# Designing a minibinder for a DNA starvation/stationary phase protection protein

The target is a DNA starvation/stationary phase protection protein from Micromonosporaceae.

Target sequence: MATINSVLEPDARDVTAAALQQTLVDLIDLGLVAKQAHWTVTGPRFRSLHQQLDEVVDTARVHADTIAERCAAIGVAPNGLAATVAHLSRVPQPPSGWENDDDVVSFFTDAYARVIAGLRERVTEVGYTDPVSQDLLIAVTADLEKQYWMFQAERR

Starting binder: SRRRRREIYMLLVRAFREAAIKLRALQRILEKLEEDGGSDDDSDKIRKLRRIIRKVEERMRELERLIREAEQ

A model of the two together, with the target as the first chain:
Amino acid sequence: MATINSVLEPDARDVTAAALQQTLVDLIDLGLVAKQAHWTVTGPRFRSLHQQLDEVVDTARVHADTIAERCAAIGVAPNGLAATVAHLSRVPQPPSGWENDDDVVSFFTDAYARVIAGLRERVTEVGYTDPVSQDLLIAVTADLEKQYWMFQAERR
Amino acid sequence: SRRRRREIYMLLVRAFREAAIKLRALQRILEKLEEDGGSDDDSDKIRKLRRIIRKVEERMRELERLIREAEQ
């Protein structure tokens, strides 16, 4: 039976994998809530938000793949299954139905603040265990902080 | 349904066990830093790591609460 050997000592592996796994779950769910809002946003800013939300989806999916593959590379199977995301994601959930543009901007501003706060905690944790994985988490954080600024700039 | 509640329960129990493994790993890392510590830089690392450990403990208490809710 083939196994994936870890380049990290067991304690470092366990801390690093937990950080990667929570990041994966949050990125998958961010993509899901962004795609939902992409379909349901209404109002004067429809066209710009419709396009901006797909940029969120693209960013979240690229980073989710990178984070999942890093988890596998350190010898821990990542879990992106729908039930896992539904129950363990820390991303806020939007209401169902049509959403006006002001509510979408407010929702994503708050959602990004929460996701980024969690990411920054995990960047610190992984700094004790694996600088290679820390670098990947820093890249995710930088991209999301850029998008956070963009949502804040749209808030009235 | 009972089937969906059991699935939620099992996911939460797994998350709790994984958090416990992480906590023990962080505690061992802290012990090593405390044994080797003697500089101001190490003191900052120790303080930050203690804060991280407290946050993991808070998360584990939240997971315990969710597990009890899923049992009902």
């Amino acid at each position: 039976m083939a196994t994936i050997n870890s380049v990290l000592e067991p304690d470092a592996r366990d801390v690093t994998a937990a950080a990667l796994q929570q990041t994966l779950v949050d990125l998958i769910d961010l993509g899901l809530v962004a795609k939902q809002a992409h379909w349901t946003v209404t109002g004067p800013r429809f066209r710009s938000l419709h396009q901006q939300l797909d940029e969120v989806v693209d960013t979240a999916r690229v980073h989710a793949d990178t984070i999942a593959e890093r988890c596998a590379a350190i010898g821990v199977a990542p879990n992106g299954l729908a039930a896992t995301v539904a129950h363990l994601s820390r991303v806020p959930q939007p209401p169902s139905g049509w959403e006006n543009d002001d509510d979408v901007v407010s929702f994503f501003t708050d959602a990004y603040a929460r996701v980024i706060a969690g990411l920054r905690e995990r960047v610190t944790e992984v700094g004790y265990t694996d600088p290679v994985s820390q670098d990947l988490l820093i890249a995710v954080t930088a991209d999301l902080e850029k998008q956070y600024w963009m949502f804040q700039a749209e808030r009235r | 349904s009972r089937r969906r509640r059991r699935e939620i329960y099992m996911l939460l129990v797994r998350a709790f066990r994984e958090a416990a493994i992480k906590l023990r790993a962080l505690q061992r890392i802290l012990e090593k830093l405390e044994e080797d510590g003697g500089s101001d830089d190490d003191s900052d690392k120790i303080r930050k790591l203690r804060r991280i450990i407290r946050k993991v403990e808070e998360r584990m208490r939240e997971l315990e609460r969710l597990i009890r809710e899923a049992e009902q």

All structures and effects on binding here are computed, with no experiment behind them.

## 1. L12P, K22V, R59K

Together, L12P, K22V and R59K are expected to hurt badly, and the binder cannot be placed reliably. Valine gives up K22's salt bridge to target E125, while proline probably disrupts helix 1. Either could contribute, so the starting binder remains the working design.

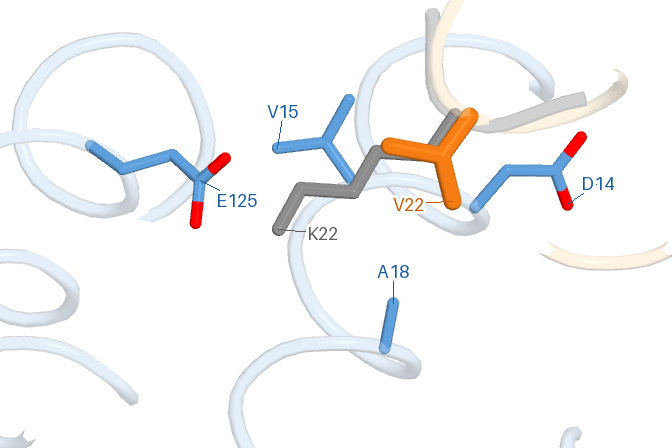
K22V near target D14, V15, A18 and E125, with the old side chain gray, the new one orange and target residues blue. The close-ups each come from a single predicted structure, whose polar contacts are dashed; a bond that most other predictions lack is treated as absent in the text.

## 2. L33Q, K45Y, L49A

The predicted effect of L33Q, K45Y and L49A is strongly negative, with no dependable pose. All three original residues lie against target Y128. Making one leucine polar and shortening the other plausibly strips hydrophobic cover from that ring.

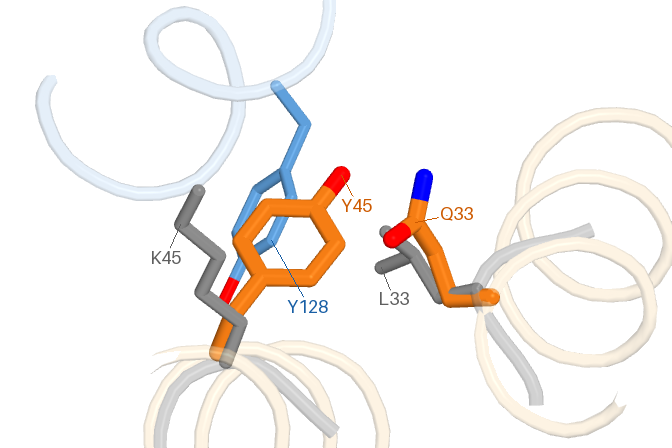
K45Y and L33Q around target Y128, overlaid on the earlier pose.

## 3. R28L, I29N, K45F, K48R

R28L, I29N, K45F and K48R are predicted to be highly deleterious, leaving the binding mode uncertain. Leucine cannot reproduce R28's salt bridge to target D11, although the other replacements may share the blame.

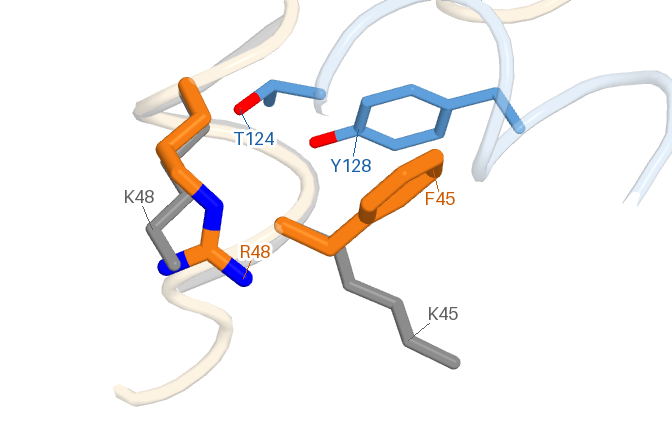
K45F and K48R near target T124 and Y128, overlaid on the earlier pose.

## 4. I8E, I29V, L49V, I52V

This design, with I8E, I29V, L49V and I52V, is expected to hurt binding severely. No reliable complex emerges. Glutamate puts a charge where I8 meets target H87, and the smaller valines at 49 and 52 may underfill the surface around target Y128.

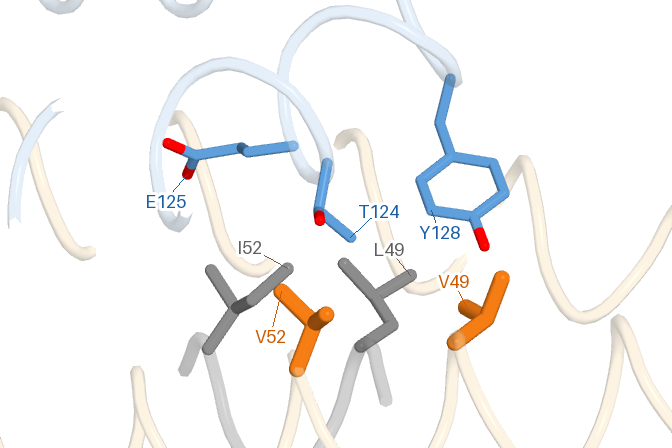
I52V and L49V beside target T124, E125 and Y128.

## 5. L11Y, L26V

For L11Y with L26V, the predicted effect is strongly negative and the pose unresolved. Tyrosine may be too bulky where L11 rests on target A83 and T84, or valine too short to maintain L26's contact with target V15.

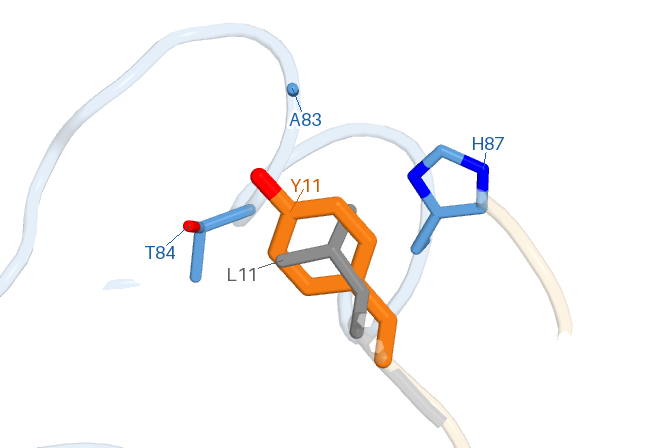
L11Y beside target A83, T84 and H87.

## 6. I8V, K22R, L26T, I29P

I8V, K22R, L26T and I29P are predicted to be very deleterious, with no trustworthy placement. Arginine preserves the charge at 22, but the side chains facing target H87 and V15 shrink, and proline likely distorts helix 1.

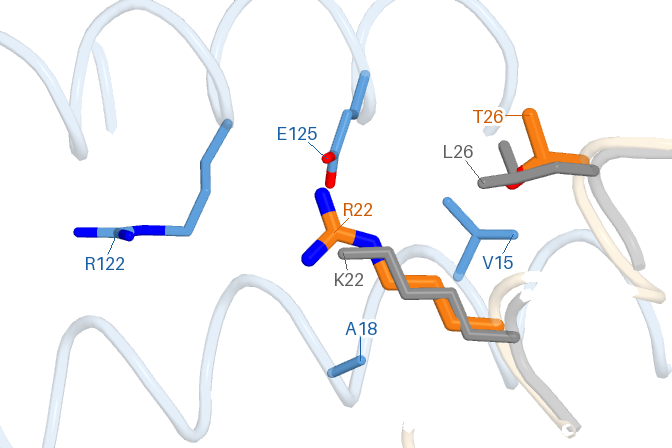
K22R and L26T near target V15, A18, R122 and E125, overlaid on the earlier pose.

## 7. L11I

L11I alone is expected to help. Leucine contacts target A83 and T84, whereas isoleucine reaches A83, H87 and L88. Branching closer to the backbone appears to suit this patch without adding bulk. This becomes the working design.

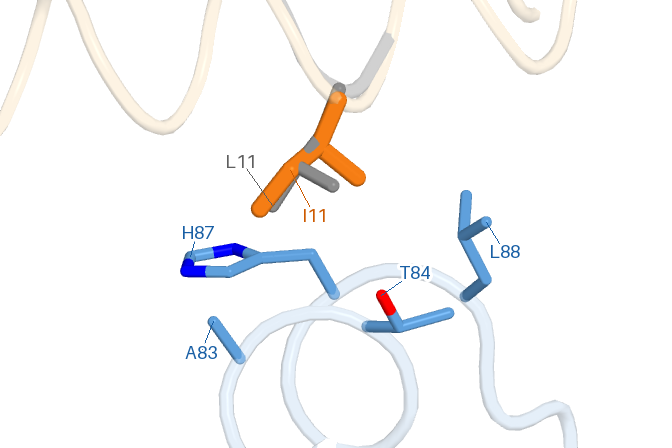
L11I among target A83, T84, H87 and L88.

## 8. I21R, D40P

The predicted effect of I21R with D40P is positive, and both are carried forward. The contacts do not explain why: R21 only grazes target D14, which isoleucine packs against, and position 40 in helix 2 stays clear of the target. Arginine's charge may complement D14, but its contribution cannot be separated from the proline's.

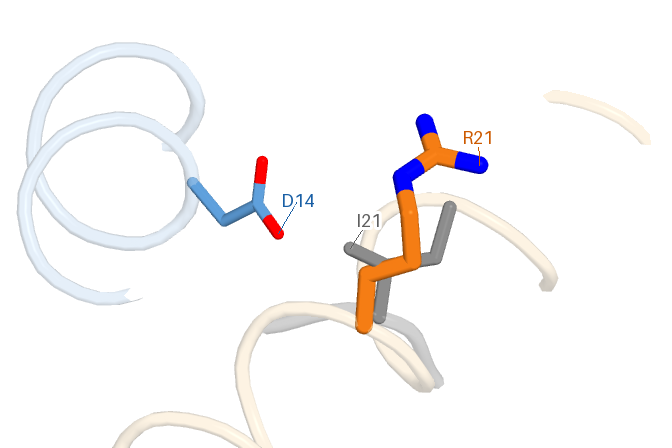
I21R next to target D14.

## 9. I52F

On its own, I52F is predicted to be strongly deleterious. In the working design, I52 contacts target T124 and E125. Phenylalanine adds target Y128, but the binder shifts. New contacts form, including binder I29 against target D11, while binder I8 loses target H87 and binder I11 loses target A83 and T84. In this background, the larger ring seems to be accommodated at the expense of helix 1.

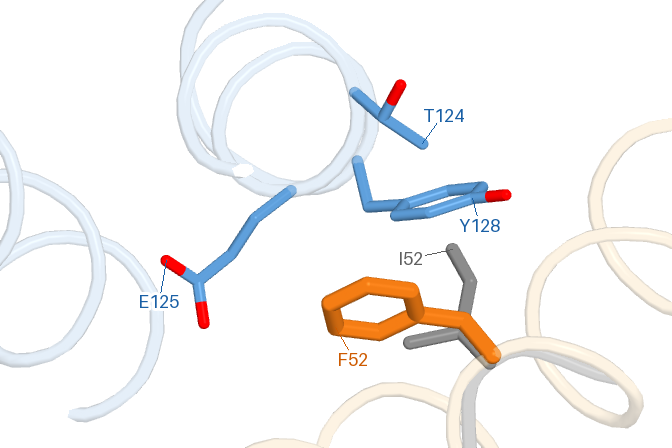
I52F near target T124, E125 and Y128, with the old binder overlaid on the new pose.

## 10. E18Q, E34L, I52F

Combining E18Q, E34L and I52F is expected to hurt. F52 again reaches target Y128, and binder R51 gains a salt bridge to target E121, but binder K45 loses its backbone hydrogen bond to Y128. Q18 keeps glutamate's contact with target A18, and position 34 remains off the interface. The lost bond may matter, though the cause is unclear.

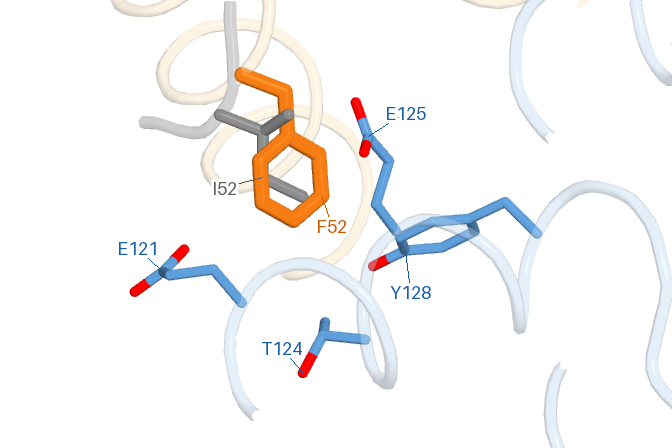
I52F with target E121, T124, E125 and Y128.

## 11. L12F, A15G, K45R

L12F, A15G and K45R are predicted to be roughly neutral and are not kept. F12 packs against target H87 and L88, where leucine only brushes L88. However, glycine loses A15's contact with L88, and R45 keeps the backbone hydrogen bond to target Y128 without lysine's packing. Gains and losses may cancel.

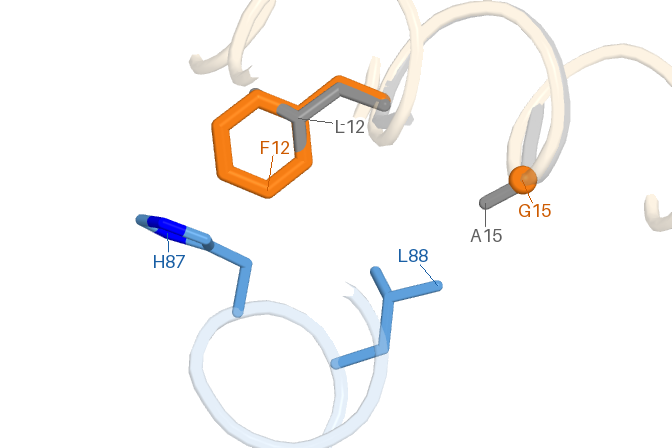
L12F and A15G beside target H87 and L88.

## 12. E18P, K55L

With E18P and K55L, the predicted effect is negative. Leucine gives up K55's salt bridge and most of its contact with target E121. Proline loses touch with target A18 and may strain helix 1. Binder I11 also loses target T84, and a new salt bridge from binder R21 to target D14 apparently cannot compensate.

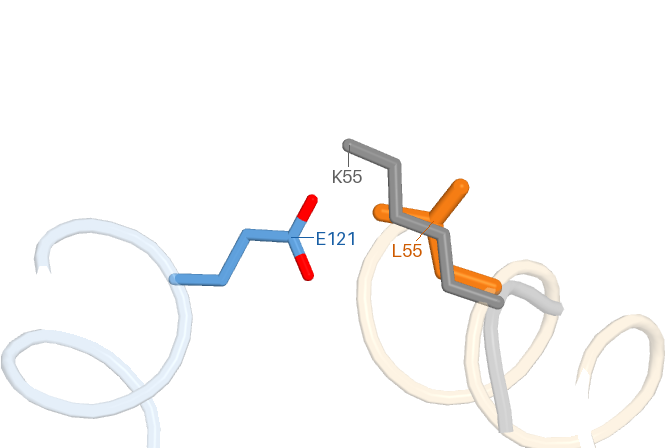
K55L next to target E121.

## 13. R2E, E18Q, R59I

R2E, E18Q and R59I are expected to hurt. Isoleucine removes a positive charge near target R90 but scarcely contacts it. Q18 stays on target A18, and position 2 has no lasting target contact either way. Nothing in these contacts accounts for the decline.

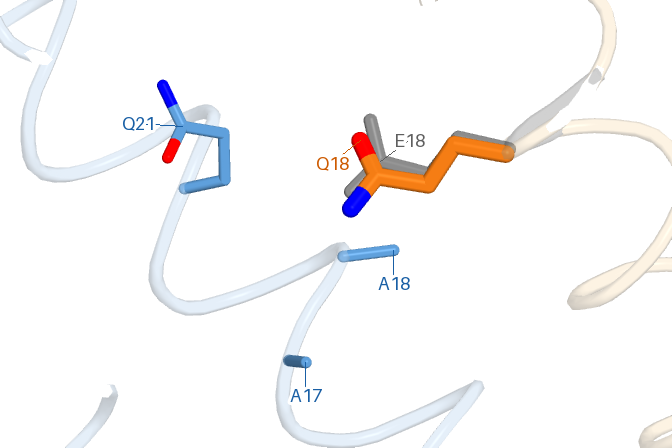
E18Q near target A17, A18 and Q21.

## 14. E18Q, K22A, K48D, R59T

E18Q, K22A, K48D and R59T are predicted to be beneficial, giving a new working design. Q18 now contacts target Q21 as well as A18. Where K48 hardly reaches target Y128, D48 hydrogen-bonds to it and packs against both it and target T124. T59 trades a likely repulsion from target R90 for a hydrogen bond.

These gains seem to outweigh losing K22's packing, its salt bridge to target E125, and binder K45's backbone bond to Y128. No single replacement can be credited.

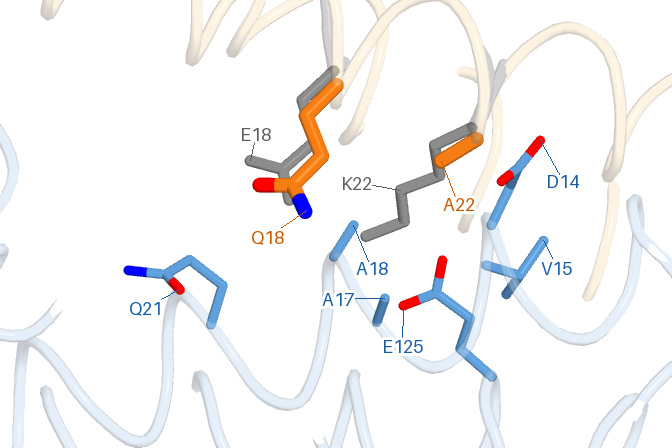
K22A and E18Q near target D14, V15, A17, A18, Q21 and E125.

## 15. I8L, R28Y

I8L with R28Y is expected to hurt greatly, and no convincing pose remains. As in design 3, the arginine that pairs with target D11 is removed, which suggests that this salt bridge matters. Reshaping the side chain against target H87 could also contribute.

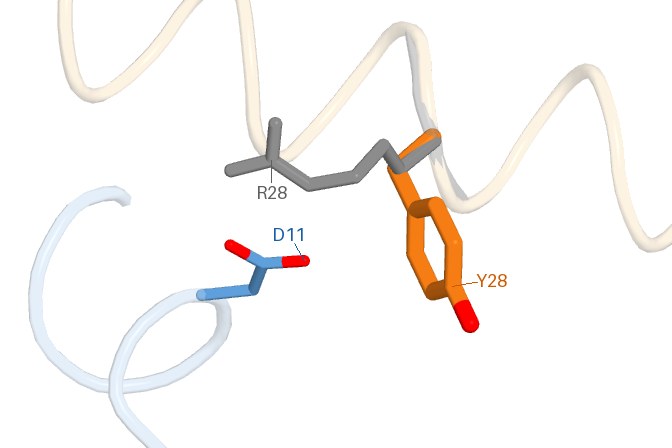
R28Y beside target D11, overlaid on the earlier pose.

## 16. D44N, L49I, R51N, L63M

The predicted effect of D44N, L49I, R51N and L63M is negative. Asparagine loses the salt bridge that R51 makes with target E121 in the working design, a plausible cause. Positions 44 and 49 relate to target Y128 much as before, but M63 loses a marginal contact with target L88, and binder I11 leaves target T84.

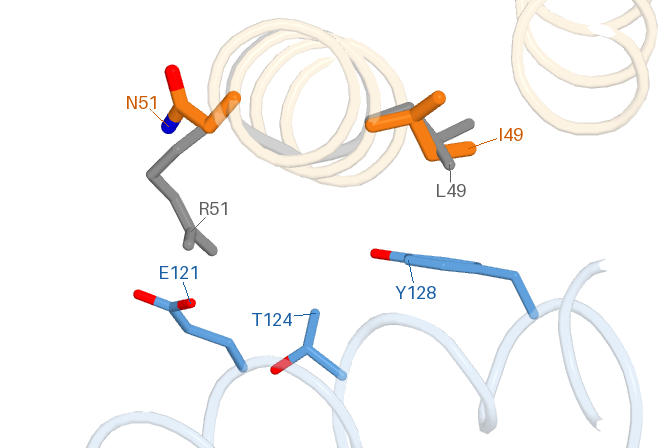
L49I and R51N near target E121, T124 and Y128.

## 17. L12Y, D44Q, I52F

L12Y, D44Q and I52F are expected to help, and all are kept. Tyrosine turns leucine's marginal contact into packing on target H87 and L88, plus a hydrogen bond to H87. F52 extends to target Y128 as binder L49 loses that contact, while position 44 remains peripheral. Binder I11 and I29 gain contacts with target H87 and D11, respectively.

Since I52F appears in unfavorable designs 9 and 10, its value probably depends on context. Y12 may hold helix 1 in place, but that idea is not tested separately.

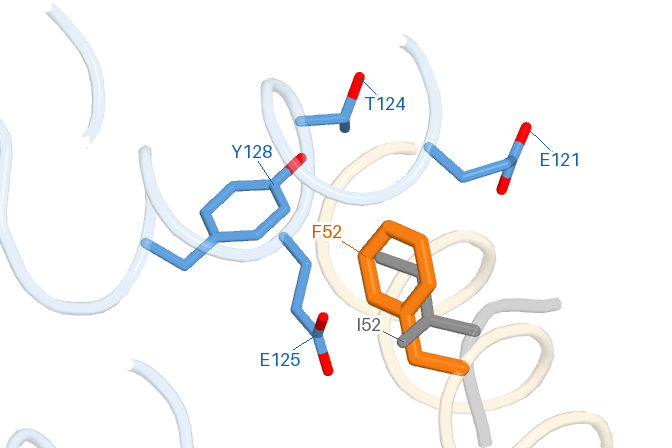
I52F among target E121, T124, E125 and Y128.

## What the target wants from a binder

Design 17 is the best overall, with a confidently modeled interface and a large predicted improvement over the start.

Final binder: SRRRRREIYMIYVRAFRQAARALRALQRILEKLEEDGGSPDDSQKIRDLRRFIRKVEETMRELERLIREAEQ

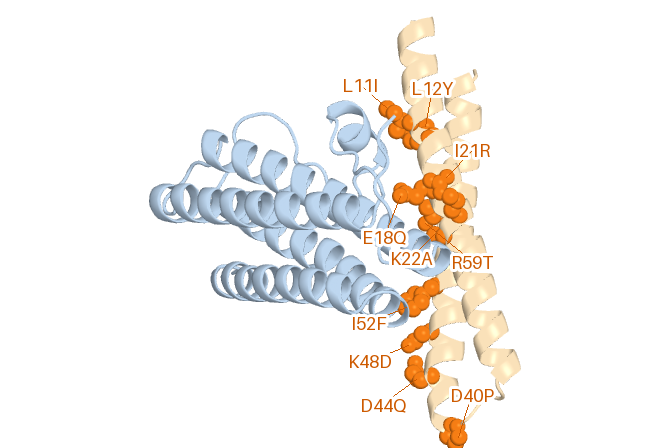
The final complex, with the target pale blue, the binder pale orange and side chains changed from the start as orange spheres.

On helix 1, the predictions favor hydrophobic coverage of target A83, T84, H87 and L88 by binder I8, I11, Y12 and A15, with Y12 also supplying a hydrogen bond. L11I is the only replacement shown to improve the prediction alone. Farther along, they favor binder Q18 against target A18 and Q21, binder L26 against target V15, and positive R21 and R28 facing target D14 and D11.

On helix 2, they favor surrounding target Y128 with binder K45, a hydrogen-bonding D48 and a hydrophobic residue at 52. Binder R51 and K55 suit the acidic target E121, and a small, polar T59 suits target R90.

The predictions argue against prolines within helix 1, removing the charge at binder 28, 51 or 55, and shrinking the hydrophobic contacts, although this evidence comes from combined replacements. Phenylalanine at 52 is favored only in the final combination, where helix 1 keeps its contacts.